Scientist: What is the target?

Colleague: A STAS/SEC14 domain-containing protein, or possibly one domain of it. The binding site is a largely hydrophobic surface of helices and loops, with a few basic side chains.

Scientist: The target sequence is: MIALIEGLPPGTLGFRAHGQVTAEDYENIVVPDVEAAFALNRKLRLLYVTADDFTGFDPGAMWDDAKLSLRHFSGWDRVALVTDVVWLRGTAMAFSFAIPAQFRLFHGADIEEATRWITAP

The starting design, an 89-residue minibinder, is: NKLIKAAKALIRLYKGGRDNATPEVIQYAKGSLIILVLLVLKDKGNVKDFDDDEGNEELRKYKKIFKRKNMPLEEYIKIAEEILKELEQ

Folding the sequences together gives this model.
């Protein structure tokens, strides 16, 4: 399940992942919101948070997430990933040098710092 | 090469997970390998916008591979190592 994070400035999107994230969550929520935002902005910032009840992604969601991110490869200005999931953090570290965005990892306890960073000038 | 660095980092992550490869660990390995594959295909110029999974032969091939059920972590290591070898040519 994907919930939108409200109250972010224009050009900044926020998603919170709960339980298992499905291909339907991406196709119905994440993809439309990101594509609509790129229609209005050349660059986007992303705040992505895994909630305490997050258990993972189904294979369709993984495929859709990767395609969406790489379809807009140079369109990401800042990406904040807020998670305590070890494997997700390890994956992010592996790709941190390959993605042209400013990318930062935060633990769940640091979501306020992540929000300040993603919205800072 | 940044893709070589990423591939090596993923292989290290996968090998470190061998002793506790739960279904959840295997799903994360699948997701990270999908990212590597798509980055490699983009770097080769084989795909630009990922608009047509079914019209692109290499995307169809990998999508079919990642639909396999019960793939062990060792298979993800094998695929990642094959990709690394290709990148190092």
């Amino acid at each position: 399940m994907i919930a939108l994070i409200e109250g972010l400035p224009p050009g900044t999107l926020g998603f919170r992942a709960h339980g298992q994230v499905t291909a339907e969550d991406y196709e119905n929520i994440v993809v439309p919101d990101v594509e609509a935002a790129f229609a209005l902005n050349r660059k986007l910032r992303l705040l992505y948070v895994t909630a305490d009840d997050f258990t993972g992604f189904d294979p369709g969601a993984m495929w859709d997430d990767a395609k969406l991110s790489l379809r807009h490869f140079s369109g990401w200005d800042r990406v904040a990933l807020v998670t305590d999931v070890v494997w997700l953090r390890g994956t992010a570290m592996a790709f941190s040098f390959a993605i042209p965005a400013q990318f930062r990892l935060f633990h769940g306890a640091d979501i306020e710092e992540a929000t300040r960073w993603i919205t800072a000038p | 090469n940044k893709l070589i660095k990423a591939a090596k980092a993923l292989i290290r992550l996968y090998k470190g997970g061998r002793d506790n490869a739960t279904p959840e660990v295997i799903q994360y390995a699948k997701g990270s390998l999908i990212i590597l594959v798509l980055l490699v295909l983009k770097d080769k110029g084989n795909v630009k916008d990922f608009d047509d999974d079914e019209g692109n032969e290499e995307l169809r091939k990998y999508k079919k591979i990642f639909k396999r059920k019960n793939m062990p972590l060792e298979e993800y290591i094998k695929i990642a190592e094959e990709i690394l070898k290709e990148l190092e040519q």

Colleague: Every structure and binding outcome here is predicted; none is measured.

Scientist: The first trial changes binder tyrosine 28 to isoleucine and leucine 38 to arginine. Tyr28 rests on target Val85 and Trp87, and Leu38 on Trp63, Ala66 and Lys67. How do you rate the pair?

Colleague: Harmful, the prediction says. Ile28 trades target Val85 for Leu88, while Arg38 adds Leu70. Losing the ring may cost surface, and arginine may be unwelcome beside target Lys67, but the effects can't be separated.

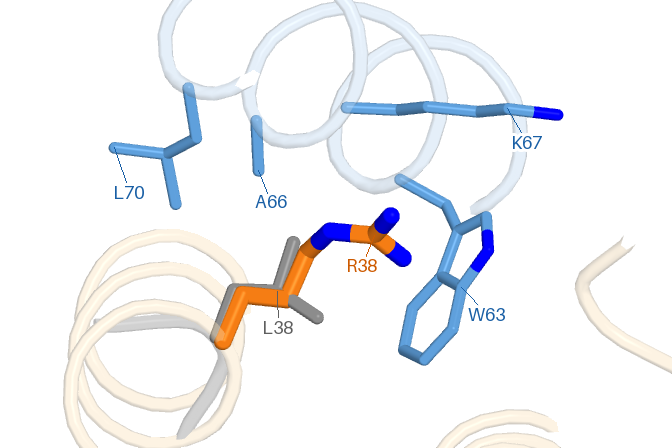
Leucine 38 to arginine near target Trp63, Ala66, Lys67 and Leu70, with the old side chain gray, the new orange and target residues blue. These views use one predicted model apiece and draw its polar contacts as dashes; the text counts only contacts that most of the models share.

Scientist: Binder Ser32 touches target Thr91, and Leu36 touches Phe95. How does changing serine 32 to tryptophan and leucine 36 to tyrosine alter the interaction?

Colleague: The predicted interaction is greatly diminished, and the binder can't be placed reliably. Two large rings may overcrowd this face of its second helix.

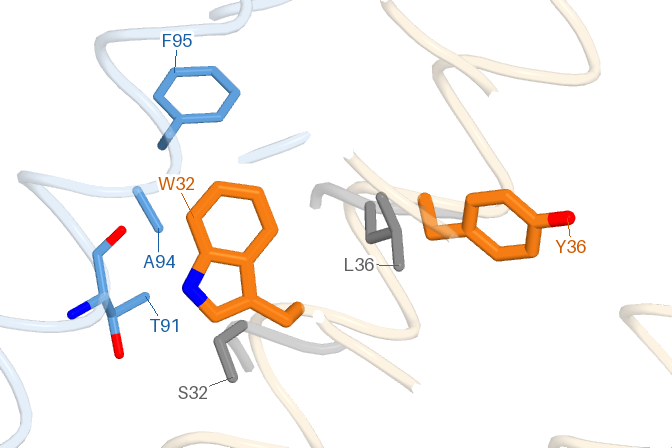
Serine 32 to tryptophan and leucine 36 to tyrosine, with target Thr91, Ala94 and Phe95.

Scientist: Binder Lys42 lies against target Phe73. Is binding likely to be reinforced by lysine 42 to methionine?

Colleague: No, it is predicted to be undermined. Met42 keeps Phe73 and adds target Leu70, so the contacts don't explain the drop. Perhaps the positive charge matters.

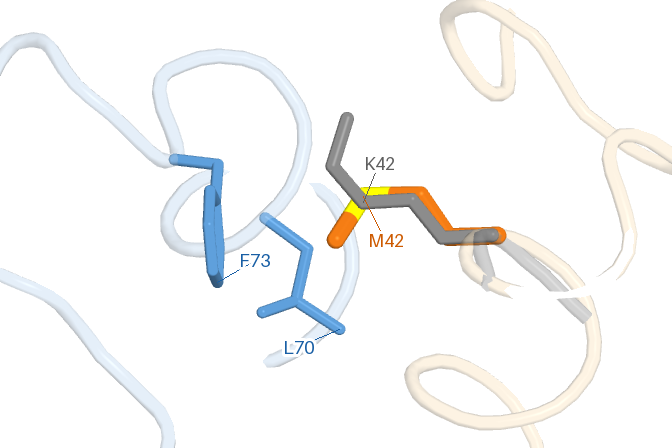
Lysine 42 to methionine, with target Leu70 and Phe73.

Scientist: Now take binder serine 32 to glutamate, at target Thr91, with tyrosine 62 to phenylalanine, where the tyrosine only grazes target Trp63. Weaker or stronger?

Colleague: Much weaker in the prediction, with no dependable arrangement of the complex. I suspect a larger, charged residue fits poorly at 32, though Phe62 could contribute.

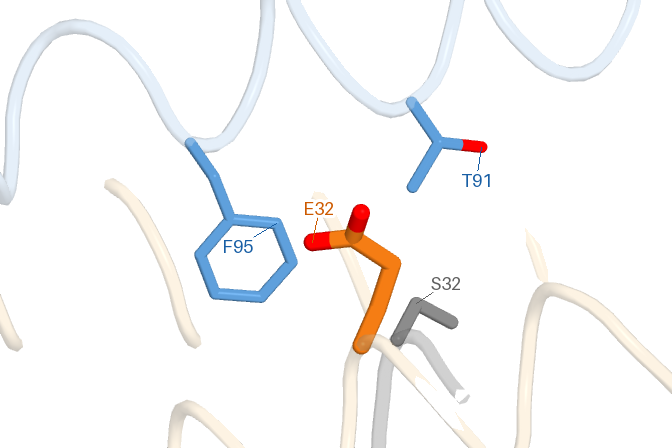
Serine 32 to glutamate, with target Thr91 and Phe95.

Scientist: Binder Phe50 covers target Lys67 and Leu70, and binder Lys63 leans on target Trp63. Should phenylalanine 50 to isoleucine with lysine 63 to asparagine be avoided?

Colleague: Yes, predicted binding drops sharply. Ile50 adds target Arg71 and Asn63 hydrogen-bonds to Trp63, but binder Asp53 loses its own bond to that tryptophan, and Leu39 leaves target Phe73. The new contacts apparently can't replace what the ring or the lysine provides.

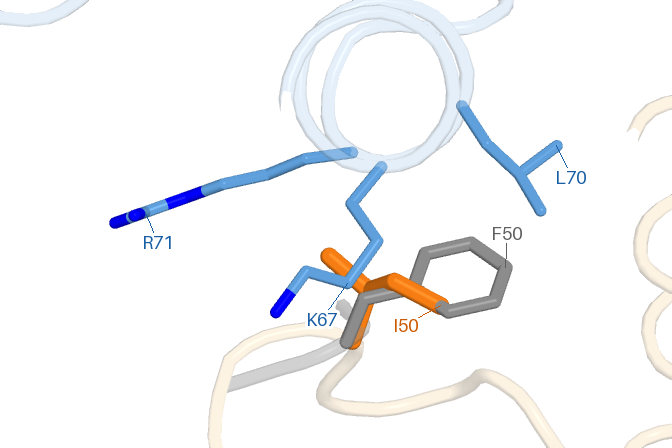
Phenylalanine 50 to isoleucine, with target Lys67, Leu70 and Arg71.

Scientist: Does binder lysine 63 to methionine alone, at that same target Trp63, gain or lose affinity against the current lead?

Colleague: It loses a great deal of predicted affinity. Met63 still touches the ring, but binder Asp53's hydrogen bond disappears again. Both replacements remove a positive charge, which may favor the aromatic ring or help position the aspartate.

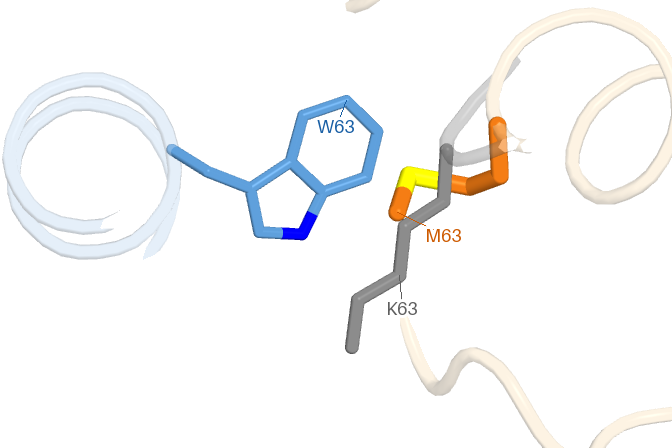
Lysine 63 to methionine, with target Trp63.

Scientist: Back at binder Lys42, against target Phe73, how do you rate lysine 42 to glutamine?

Colleague: Very harmful, by prediction. Gln42 only brushes target Leu70 and Phe73. Binder Leu38 loses target Lys67, and Asp53 loses its bond to Trp63. With methionine also worse, lysine's combination of reach and charge seems to matter.

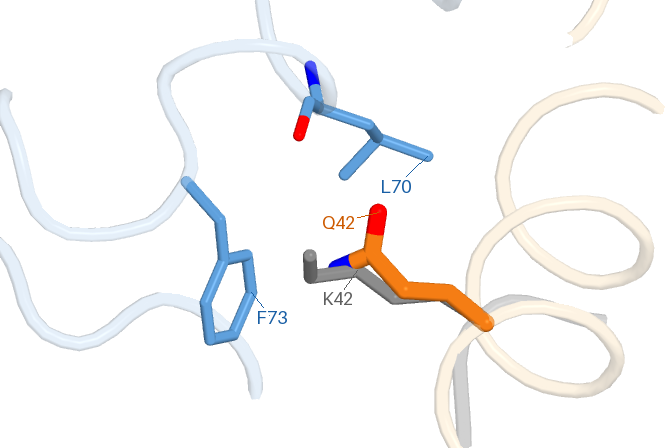
Lysine 42 to glutamine, with target Leu70 and Phe73.

Scientist: Binder Ala6 touches target Phe95, and Ser32 touches Thr91. What do alanine 6 to tyrosine and serine 32 to tyrosine do to the interaction?

Colleague: They severely diminish it in the model, leaving the binder's placement uncertain. Every larger residue tried at 32 gives this result, suggesting a tight space, although each comes with a second change.

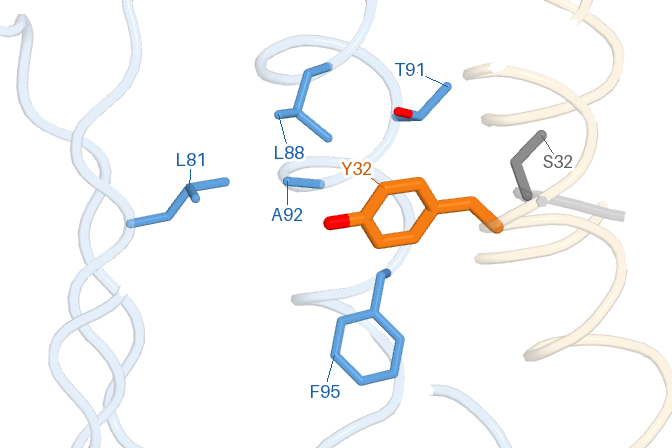
Serine 32 to tyrosine, with target Leu81, Leu88, Thr91, Ala92 and Phe95.

Scientist: Binder Leu39 spans target Leu70, Phe73 and Phe95. Is leucine 39 to valine likely to reinforce binding?

Colleague: No, the prediction has it undermined. Val39 retains only Leu70, and new contacts elsewhere don't compensate. Valine is probably too short to reach the aromatic rings.

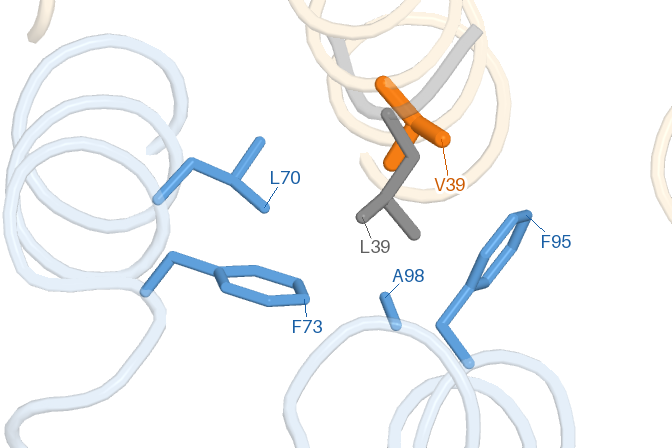
Leucine 39 to valine, with target Leu70, Phe73, Phe95 and Ala98.

Scientist: Weaker or stronger with binder alanine 6 to serine, where the alanine meets target Phe95?

Colleague: Stronger, as predicted, and this becomes the current lead. Ser6 keeps Phe95 and hydrogen-bonds to the backbone of target Ala94, while binder Gln27 gains a bond to the backbone of Phe57. The hydroxyl probably supplies a polar anchor with little added bulk.

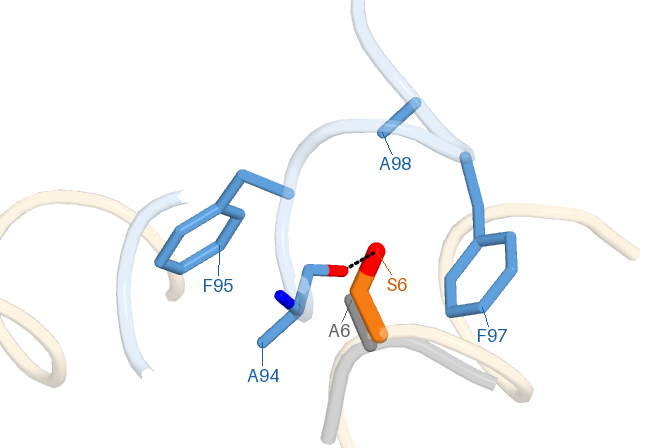
Alanine 6 to serine, with target Ala94, Phe95, Phe97 and Ala98.

Scientist: In this lead, binder Tyr28 contacts target Val85, Trp87 and Leu88, and Ile35 contacts Phe95. Should tyrosine 28 to phenylalanine with isoleucine 35 to threonine be avoided?

Colleague: No, the pair boosts predicted binding and joins Ser6 in the current lead. Phe28 keeps those neighbors and adds target Phe57. Thr35 stays against Phe95, and binder Gln27 leaves target Met62. A ring without a hydroxyl may suit this oily patch better, but neither change can be credited alone.

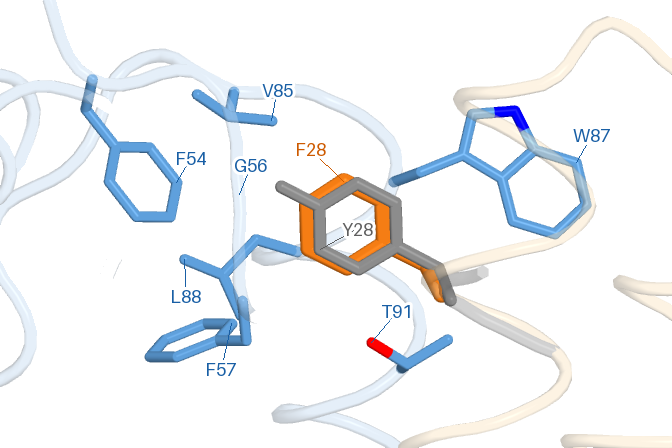
Tyrosine 28 to phenylalanine, with target Phe54, Gly56, Phe57, Val85, Trp87, Leu88 and Thr91.

Scientist: Binder Glu24 skims target Val85, and Asp53 forms a salt bridge with target Lys67. Do glutamate 24 to lysine and aspartate 53 to glutamate gain or lose affinity?

Colleague: They lose heavily in predicted affinity. Glu53 keeps the bridge and hydrogen-bonds to target Trp63, while Lys24 grazes Thr55. However, binder Gln27 loses its bond to the Thr55 backbone, and Leu10 and Leu13 leave target Thr91. Those losses may outweigh the new bond.

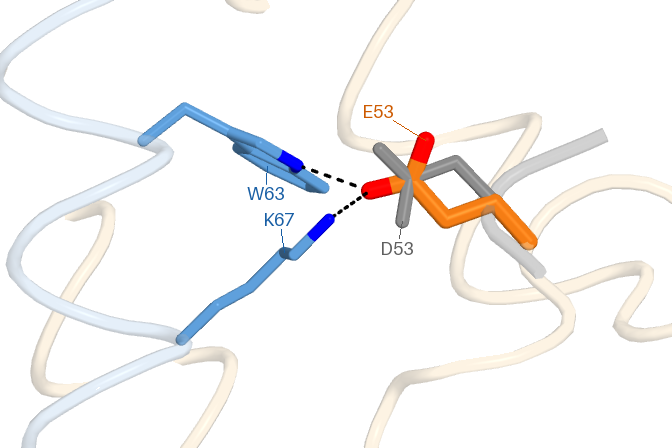
Aspartate 53 to glutamate, with target Trp63 and Lys67.

Scientist: Binder Phe66 sits against target Trp63. How do you rate phenylalanine 66 to isoleucine?

Colleague: Most likely harmful, on the prediction. Ile66 still touches Trp63, but binder Leu38 loses it, and Leu10 loses target Thr91 and Ala94. The flat ring may support the surrounding packing better than a branched chain.

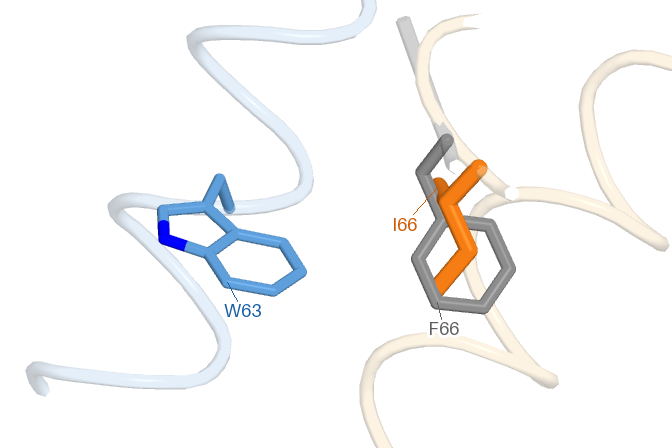
Phenylalanine 66 to isoleucine, with target Trp63.

Scientist: Binder Leu36 touches target Phe95. How does leucine 36 to methionine alter the interaction?

Colleague: It leaves the predicted interaction about the same, so the current lead keeps leucine. Met36 also meets Phe95, which suggests either medium-sized hydrophobic chain serves.

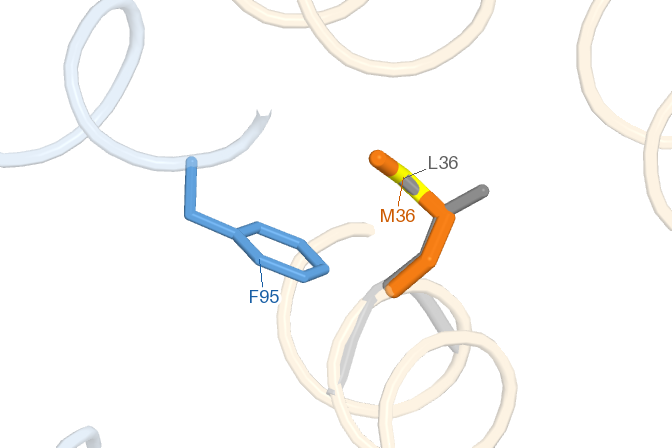
Leucine 36 to methionine, with target Phe95.

Scientist: Binder Glu24 is just within reach of target Val85, and Val25 rests on Trp87. Are glutamate 24 to lysine and valine 25 to glutamate likely to reinforce binding?

Colleague: No, predicted binding is badly undermined. Glu25 stays on Trp87, an awkward neighbor for a carboxylate. Lys24 lies against target Thr55, and binder Gln27 again loses its backbone bond there. Both Lys24 variants share that loss, so the lysine may disturb this loop, though it is never tried alone.

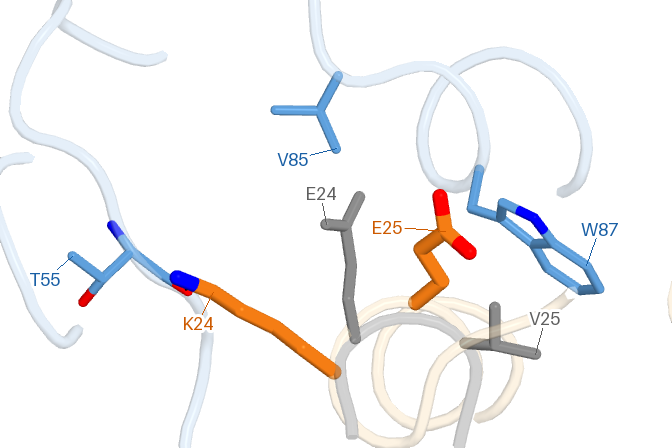
Valine 25 to glutamate and glutamate 24 to lysine, with target Thr55, Val85 and Trp87.

Scientist: Binder Lys2 contacts target Phe97, and Phe66 contacts Trp63. Weaker or stronger with lysine 2 to arginine and phenylalanine 66 to isoleucine?

Colleague: Weaker, according to the prediction. Both keep their partners, but binder Gln27 loses its bond to target Thr55, and the salt bridge to target Lys67 passes from binder Asp53 to Asp51. Ile66 is unfavorable by itself, so it could explain the result, and Arg2 shows no sign of rescuing it.

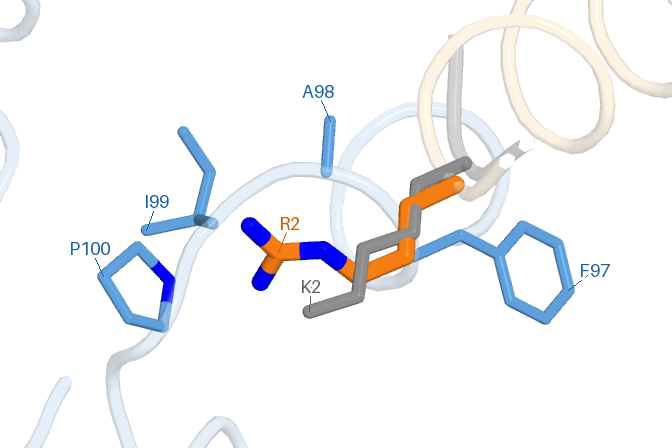
Lysine 2 to arginine, with target Phe97, Ala98, Ile99 and Pro100.

Scientist: Which design comes out best overall?

Colleague: The one carrying alanine 6 to serine, tyrosine 28 to phenylalanine and isoleucine 35 to threonine. It is predicted to bind far better than the start, with a confidently modelled interface.

Its sequence is: NKLIKSAKALIRLYKGGRDNATPEVIQFAKGSLITLVLLVLKDKGNVKDFDDDEGNEELRKYKKIFKRKNMPLEEYIKIAEEILKELEQ

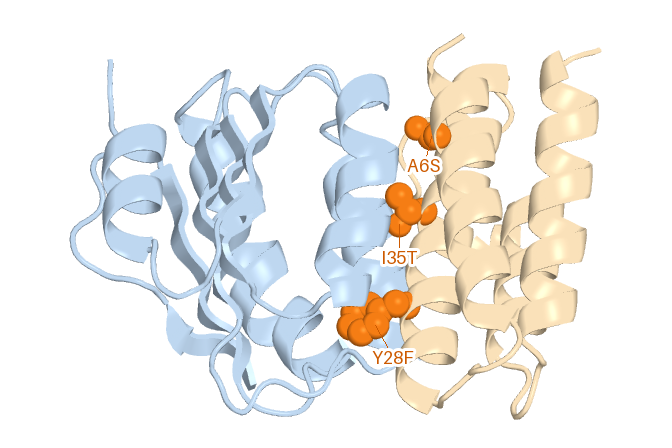
The final complex, with the target pale blue, the binder pale orange and side chains that differ from the start as orange spheres.

Scientist: So what does this target want from a binder?

Colleague: The predictions favor close hydrophobic coverage. Binder Leu10 and Leu13 cover the target helix around Thr91, while Phe28, favored together with Thr35, sits among target Phe57, Val85, Trp87 and Leu88. Binder position 39 needs leucine's reach, 36 accepts leucine or methionine, and 66 prefers an aromatic ring beside target Trp63.

They also favor well-placed polar groups. Binder Ser6 and Gln27 hydrogen-bond to the target backbone, Asp51 and Asp53 pair with target Arg71 and Lys67, and Lys42 and Lys63 lie against target Phe73 and Trp63.

They argue against neutralizing those lysines, shortening Leu39 or putting isoleucine at 66. Less certainly, because the changes come in pairs, they disfavor enlarging Ser32, putting lysine at 24, or adding charge at the hydrophobic positions 25 and 38.